# A nanobody against bacterial L-rhamnose mutarotase

Target, L-rhamnose mutarotase: MLRKAFVMQVYPDCHETYQQRHSPVWPELEQTLKAHGAHHYSIYLDEQRSLLFACVEIESEERWEAIAQTEICQRWWASMRELMPSNADNSPVSQPLKPVFYLE

Starting nanobody: QVQLQESGGGLVQPGGSLRLSCAASGSIRGIFEMGWYRQAPGKQREQVATILLDVFTDYADSVKGRFTISRDNAKNTVYLQMNSLKPEDTAVYYCNAKYNDYRGDRYDSWGQGTQVTVSS

The predicted pose of the binder on its target:
Amino acid sequence: MLRKAFVMQVYPDCHETYQQRHSPVWPELEQTLKAHGAHHYSIYLDEQRSLLFACVEIESEERWEAIAQTEICQRWWASMRELMPSNADNSPVSQPLKPVFYLE
Amino acid sequence: QVQLQESGGGLVQPGGSLRLSCAASGSIRGIFEMGWYRQAPGKQREQVATILLDVFTDYADSVKGRFTISRDNAKNTVYLQMNSLKPEDTAVYYCNAKYNDYRGDRYDSWGQGTQVTVSS
């Protein structure tokens, strides 16, 4: 298992909408994430700075990266792009974080 | 659309300091990265410093430890503090903003540039 963490941002006026759309995420998206080996995927919001801190455990980089090619992920990104800074392919603008500690 | 206005350029001796400012206006809600680029005569425009998501900075190797980028979100302004200036820092400095519009489409905006000249 590999552990990834990264930071994204949500617009200040979109905090509630962002949370509502993850309560729950679309069932097909959840299934796709699990089928591609994603586990313990959590996202925390710093409300003051509008920053989203995400953590996920993945079985492999290749399977994780393949999620971006799925039709369901592309639809999800398109539905979310108006709430948050997004790249040209609609994926969230993000910054990877360096792992420094983990305790099972 | 985002408009950018730079200020703070000028003539300075080697070893001196300048502080550049870039104020953003217009459709500023979607700005996710701002930064400074520079272009010397006969050379390509190059990245100097950027700040992503208001907190993640990146610097060209040639300016690390001498230049500092910061952002004042309340004023939608980015600053470049340039210390220990060298003749090779002479260039036109351009502010850049990367942003999404209301529909989520991605855009770049550039300022008109401000001249920085370092000479004895």

Numbering runs sequentially along each chain, without antibody conventions. All structures and binding outcomes here were computed, and none was measured.

The site spanned strands, loops and a helix of the target. The nanobody's CDR1 lay against target Y11, D13, P85 and V93, and CDR2 against V7 to Q9, V93 and Q95. CDR3 met target Y11, the helical R81, and loop residues S86 and N87. The starting nanobody was the first baseline.

## CDR1 and CDR3

The first design changed G to Q at position 30 and R to M at position 106, and was predicted to strengthen binding greatly. Where glycine had grazed target Y11, glutamine packed against it and hydrogen-bonded to target Q9. Methionine kept arginine's contact with target N87 and added A88, whose methyl group may suit a nonpolar partner. This design could not apportion the credit, and both substitutions entered the baseline.

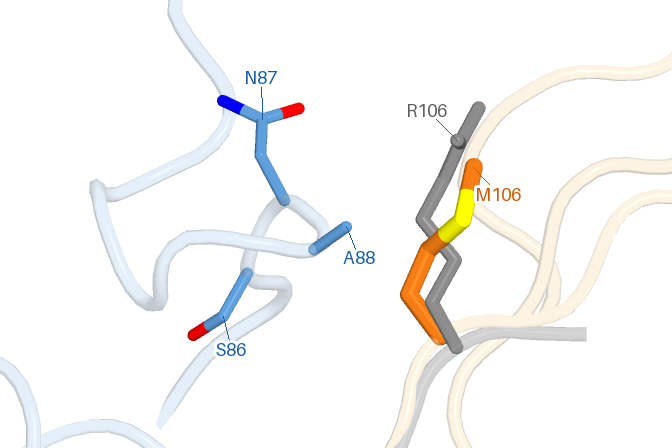
R to M at position 106 beside target S86, N87 and A88, with the old side chain gray, the new one orange and target residues blue. Only one of the repeated predictions is pictured each time, with dashes for its possible hydrogen bonds; the text goes by what most predictions agree on, which may be fewer bonds.

Y to K at position 102, with Y to G at position 107, made the nanobody more likely to bind, by the model. Neither CDR3 position touched the target steadily before or after, but the backbone of nanobody G104 gained a hydrogen bond to target R81. The loop may have settled differently. Both were carried forward.

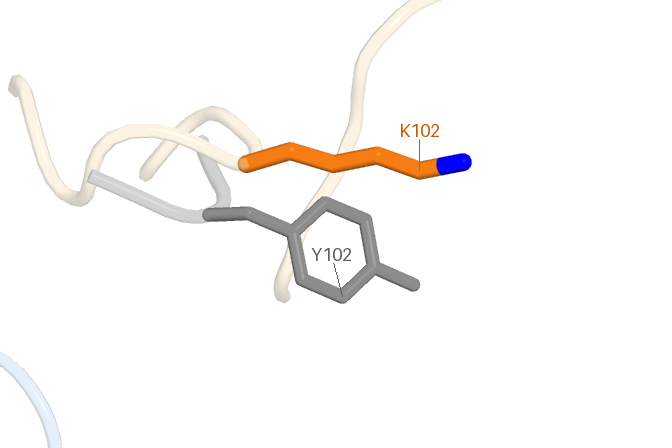
Y to K at position 102, with no target residue near enough to draw.

Changing Q to L at position 30 and F to V at position 56 sharply weakened predicted binding. The model could no longer place the nanobody reliably. Leucine could not supply the hydrogen bond to target Q9, and valine was probably too short to replace CDR2's phenylalanine against target V7, Q95 and L97. The baseline stood.

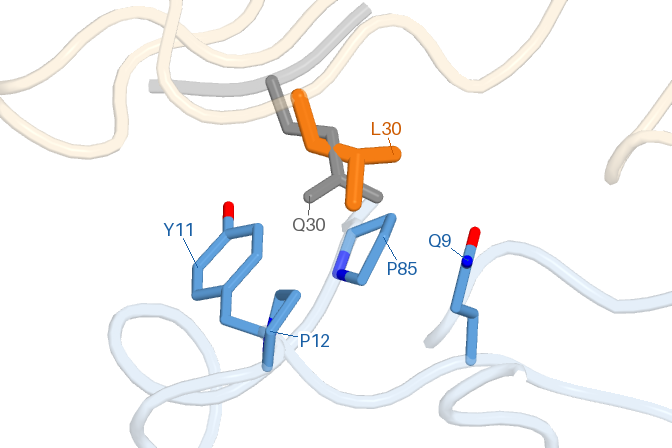
Q to L at position 30 near target Q9, Y11, P12 and P85.

With N to L at position 100 and M to W at position 106, the design was much less likely to bind, by the model. Its placement became uncertain. Asparagine had hydrogen-bonded to target Y11 and the S86 backbone, which a leucine side chain cannot do, and tryptophan may have crowded target N87 and A88. Neither was kept.

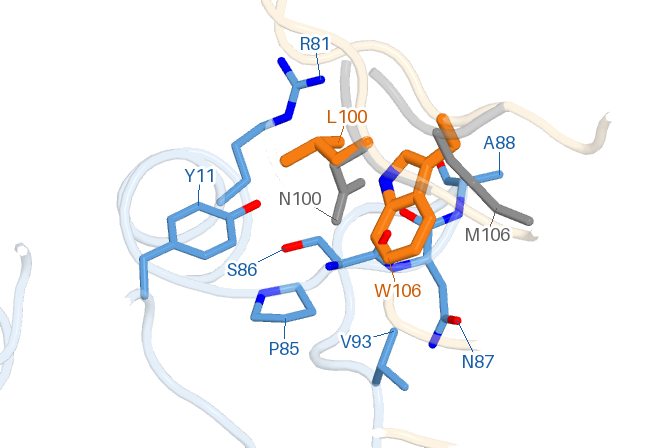
N to L at position 100 and M to W at position 106, overlaid on the baseline pose near target Y11, S86, N87 and A88.

Y to F at position 99 left predicted binding essentially unchanged. Neither ring made a lasting target contact, so the hydroxyl apparently mattered little. The baseline retained tyrosine.

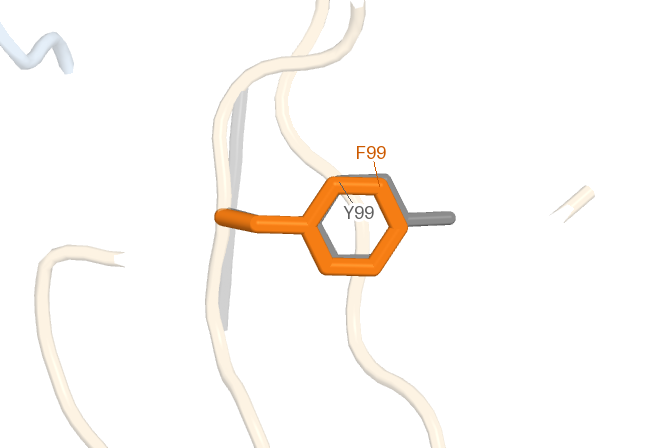
Y to F at position 99, with no target residue within drawing range.

## CDR2 and the flanking loops

V to R at position 55 was predicted to weaken binding greatly, and was dropped. Valine had only brushed target L51, yet arginine alone left the complex without a reliable arrangement. A long, charged side chain may fit poorly beside that leucine and the positive target R49.

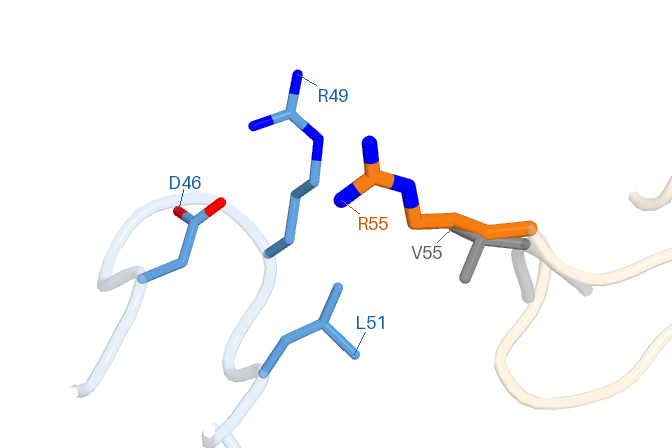
V to R at position 55, overlaid on the baseline pose near target D46, R49 and L51.

The next design combined N to I at position 100 with R to K at position 103, and was far less likely to bind, by the model. No dependable pose emerged, and the baseline held. Arginine had only skimmed target R81, and lysine preserved its charge. Suspicion therefore fell on isoleucine, which, like leucine, could not replace asparagine's hydrogen bonds.

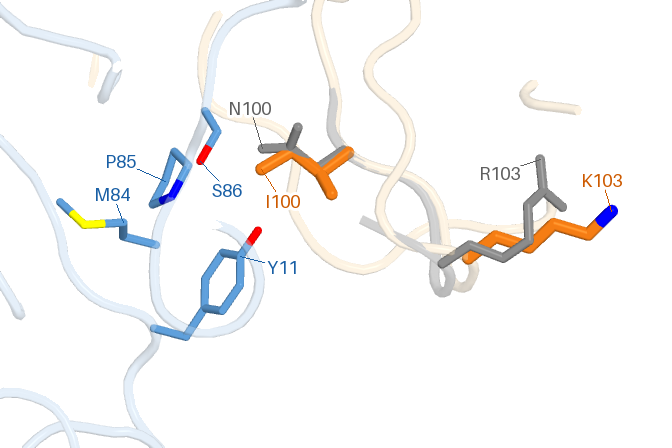
N to I at position 100 and R to K at position 103, overlaid on the baseline pose near target Y11, M84, P85 and S86.

Predicted binding fell steeply with F to T at position 32 and L to Q at position 52. Phenylalanine had covered target P85 and V93, while leucine lightly touched V93 to Q95. The model could not settle where this design sat, perhaps because both polar replacements served that hydrophobic patch poorly. It was discarded.

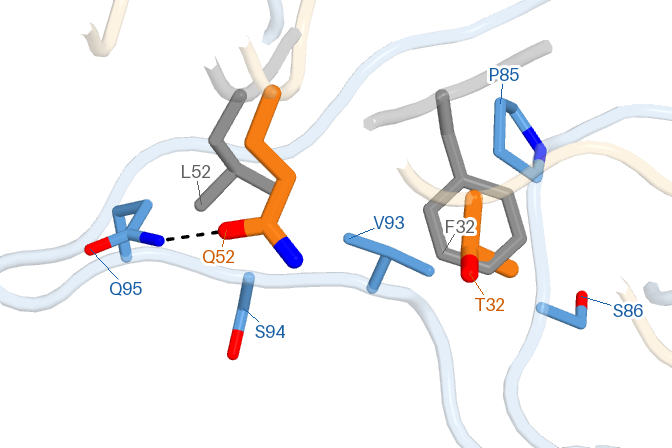
F to T at position 32 and L to Q at position 52 near target P85, V93, S94 and Q95.

R to K at position 29, together with D to R at position 54, greatly weakened predicted binding. Lysine still packed against target Y11, but traded the salt bridge with target D13 for a hydrogen bond to the E82 backbone. Position 54 went from grazing target Q9 to hydrogen-bonding with the target's R49 backbone. These new bonds apparently did not compensate, and neither substitution was retained.

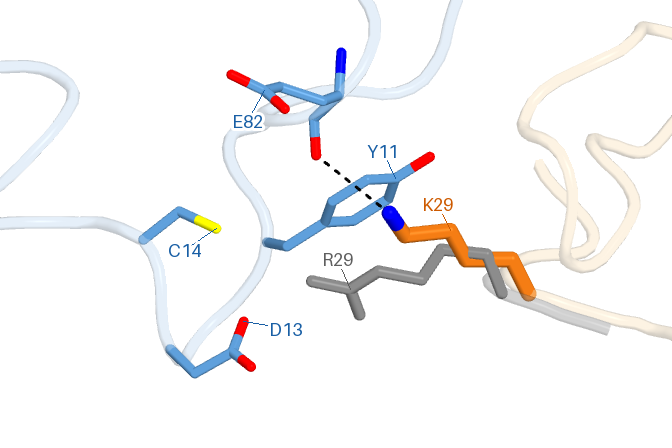
R to K at position 29 near target Y11, D13, C14 and E82.

A design carrying F to L at position 56 and D to Y at position 105 was much less likely to bind, by the model, and was set aside. Its position on the target was unresolved. Leucine offered target V7, Q95 and L97 no aromatic face, and tyrosine lacked the charge for aspartate's salt bridge with target R81.

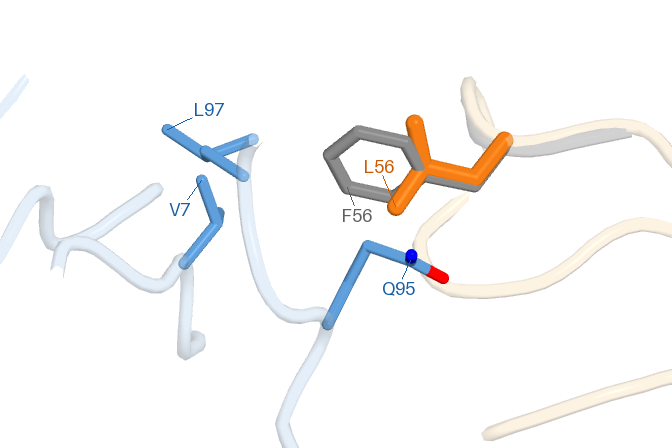
F to L at position 56, overlaid on the baseline pose near target V7, Q95 and L97.

V to A at position 55 and F to S at position 56 were predicted to weaken binding severely. No reliable complex resulted, plausibly because the smaller side chains withdrew hydrophobic surface from target L51, V7 and L97. The baseline stayed.

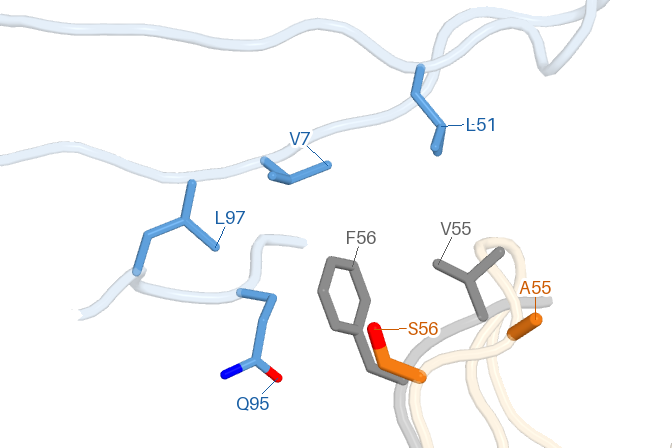
V to A at position 55 and F to S at position 56, overlaid on the baseline pose near target V7, L51, Q95 and L97.

Pairing L to S at position 52 with D to F at position 105 brought a large drop in predicted binding. The model found no convincing placement. Serine shortened the side chain beside target V93 to Q95, and phenylalanine removed the charge facing target R81. Either could have been responsible, and neither was kept.

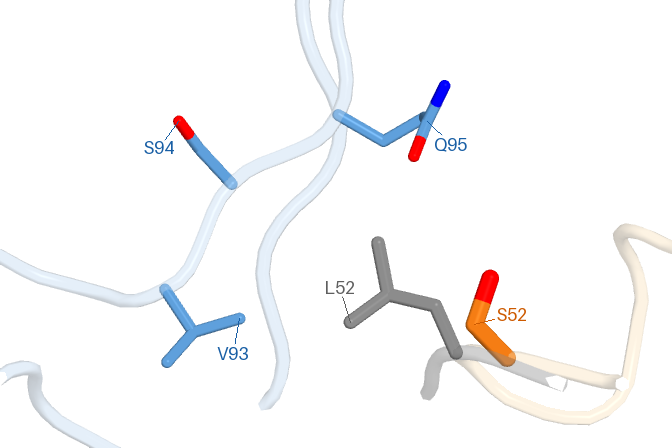
L to S at position 52 near target V93, S94 and Q95.

## The CDR1 and CDR3 contacts

F to M at position 32 made the nanobody far less likely to bind, by the model, and was rejected. Although methionine is hydrophobic, this substitution alone left the pose uncertain. Target P85 and V93 seemed to prefer a flat, rigid ring to a flexible chain.

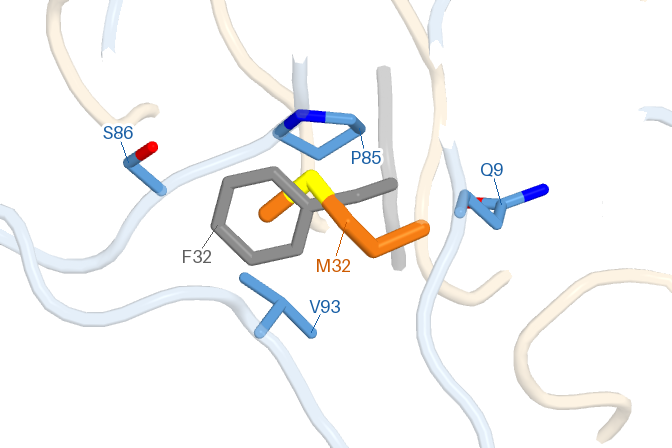
F to M at position 32 near target Q9, P85, S86 and V93.

Q to G at position 30 was predicted to strengthen binding, and became the baseline. Glycine gave up the hydrogen bond to target Q9 and only grazed Y11, while the backbone hydrogen bond to target R81 moved from nanobody G104 to R103. The contacts did not explain the gain. Since glutamine was dispensable here, methionine 106 had probably driven the first design's improvement.

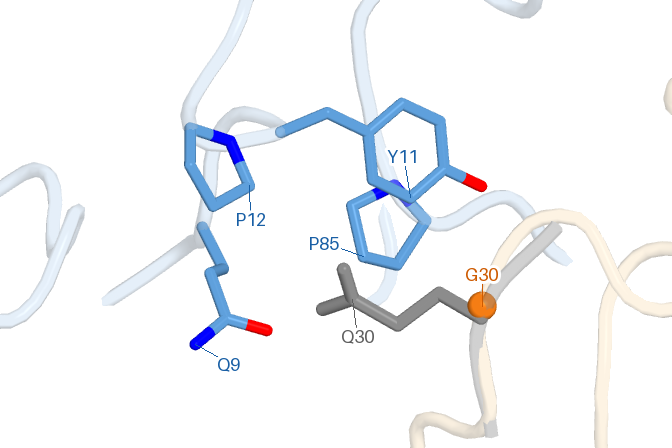
Q to G at position 30 near target Q9, Y11, P12 and P85.

M to R at position 106, with G to H at position 107, weakened predicted binding and was not adopted. Arginine packed against target N87 and A88 as methionine had, and position 107 still made no steady contact. The contacts left the loss unexplained, though it fitted a preference for methionine.

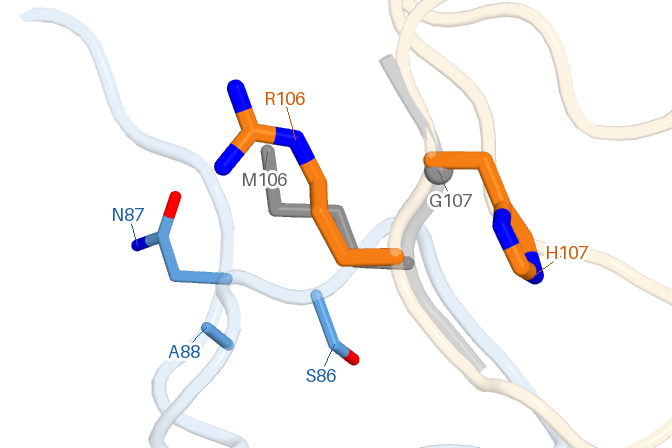
M to R at position 106 beside target S86, N87 and A88.

With F to Y at position 32 and D to Y at position 105, the design was less likely to bind, by the model, and the baseline held. Tyrosine 32 preserved the packing on target P85 and V93, but tyrosine 105 merely brushed target R81, losing the salt bridge. Nanobody L52 gained packing against target Q95, and the backbone bond to R81 returned to nanobody G104. Because a pose survived with tyrosine 105, leucine 56 had probably contributed to the earlier, larger loss.

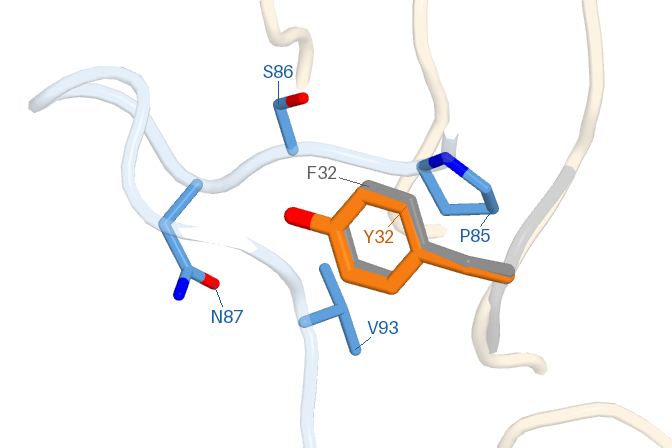
F to Y at position 32 near target P85, S86, N87 and V93.

## The whole interface

The best design kept Y to K at position 102, R to M at position 106 and Y to G at position 107. It was confidently placed and predicted to bind far more strongly than the start.

Final nanobody: QVQLQESGGGLVQPGGSLRLSCAASGSIRGIFEMGWYRQAPGKQREQVATILLDVFTDYADSVKGRFTISRDNAKNTVYLQMNSLKPEDTAVYYCNAKYNDKRGDMGDSWGQGTQVTVSS

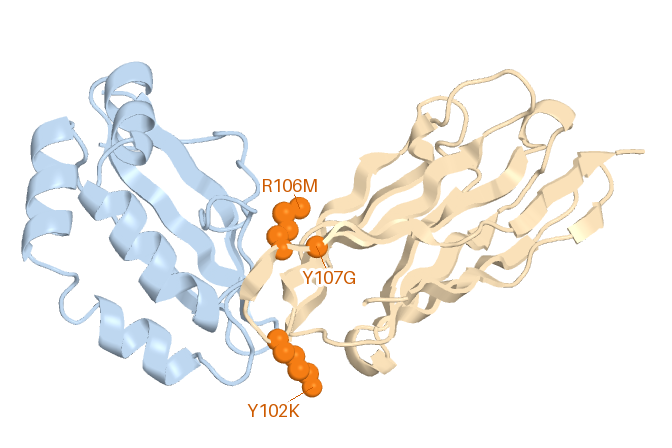
The final complex, target pale blue and nanobody pale orange, with side chains that differ from the start as orange spheres.

The predictions favored phenylalanine at nanobody position 32, over target P85 and V93, and at 56, against target V7, Q95 and L97. They favored compact valine at 55 beside target L51, and methionine at 106 against target N87 and A88. Nanobody L53, never varied, packed against target M8, Q9 and V93.

Around this packing, they favored matched polar partners: nanobody R29 with target D13, D54 with target Q9, N100 with target Y11 and the S86 backbone, and D105 with target R81. Glycine was preferred at 30. Most of these preferences came from paired substitutions and remained inferences. The clearest things to avoid were methionine at 32 and arginine at 55. The predictions also argued against shrinking position 56, making 52 polar, or replacing the polar groups at 100 and 105 with hydrophobic bulk.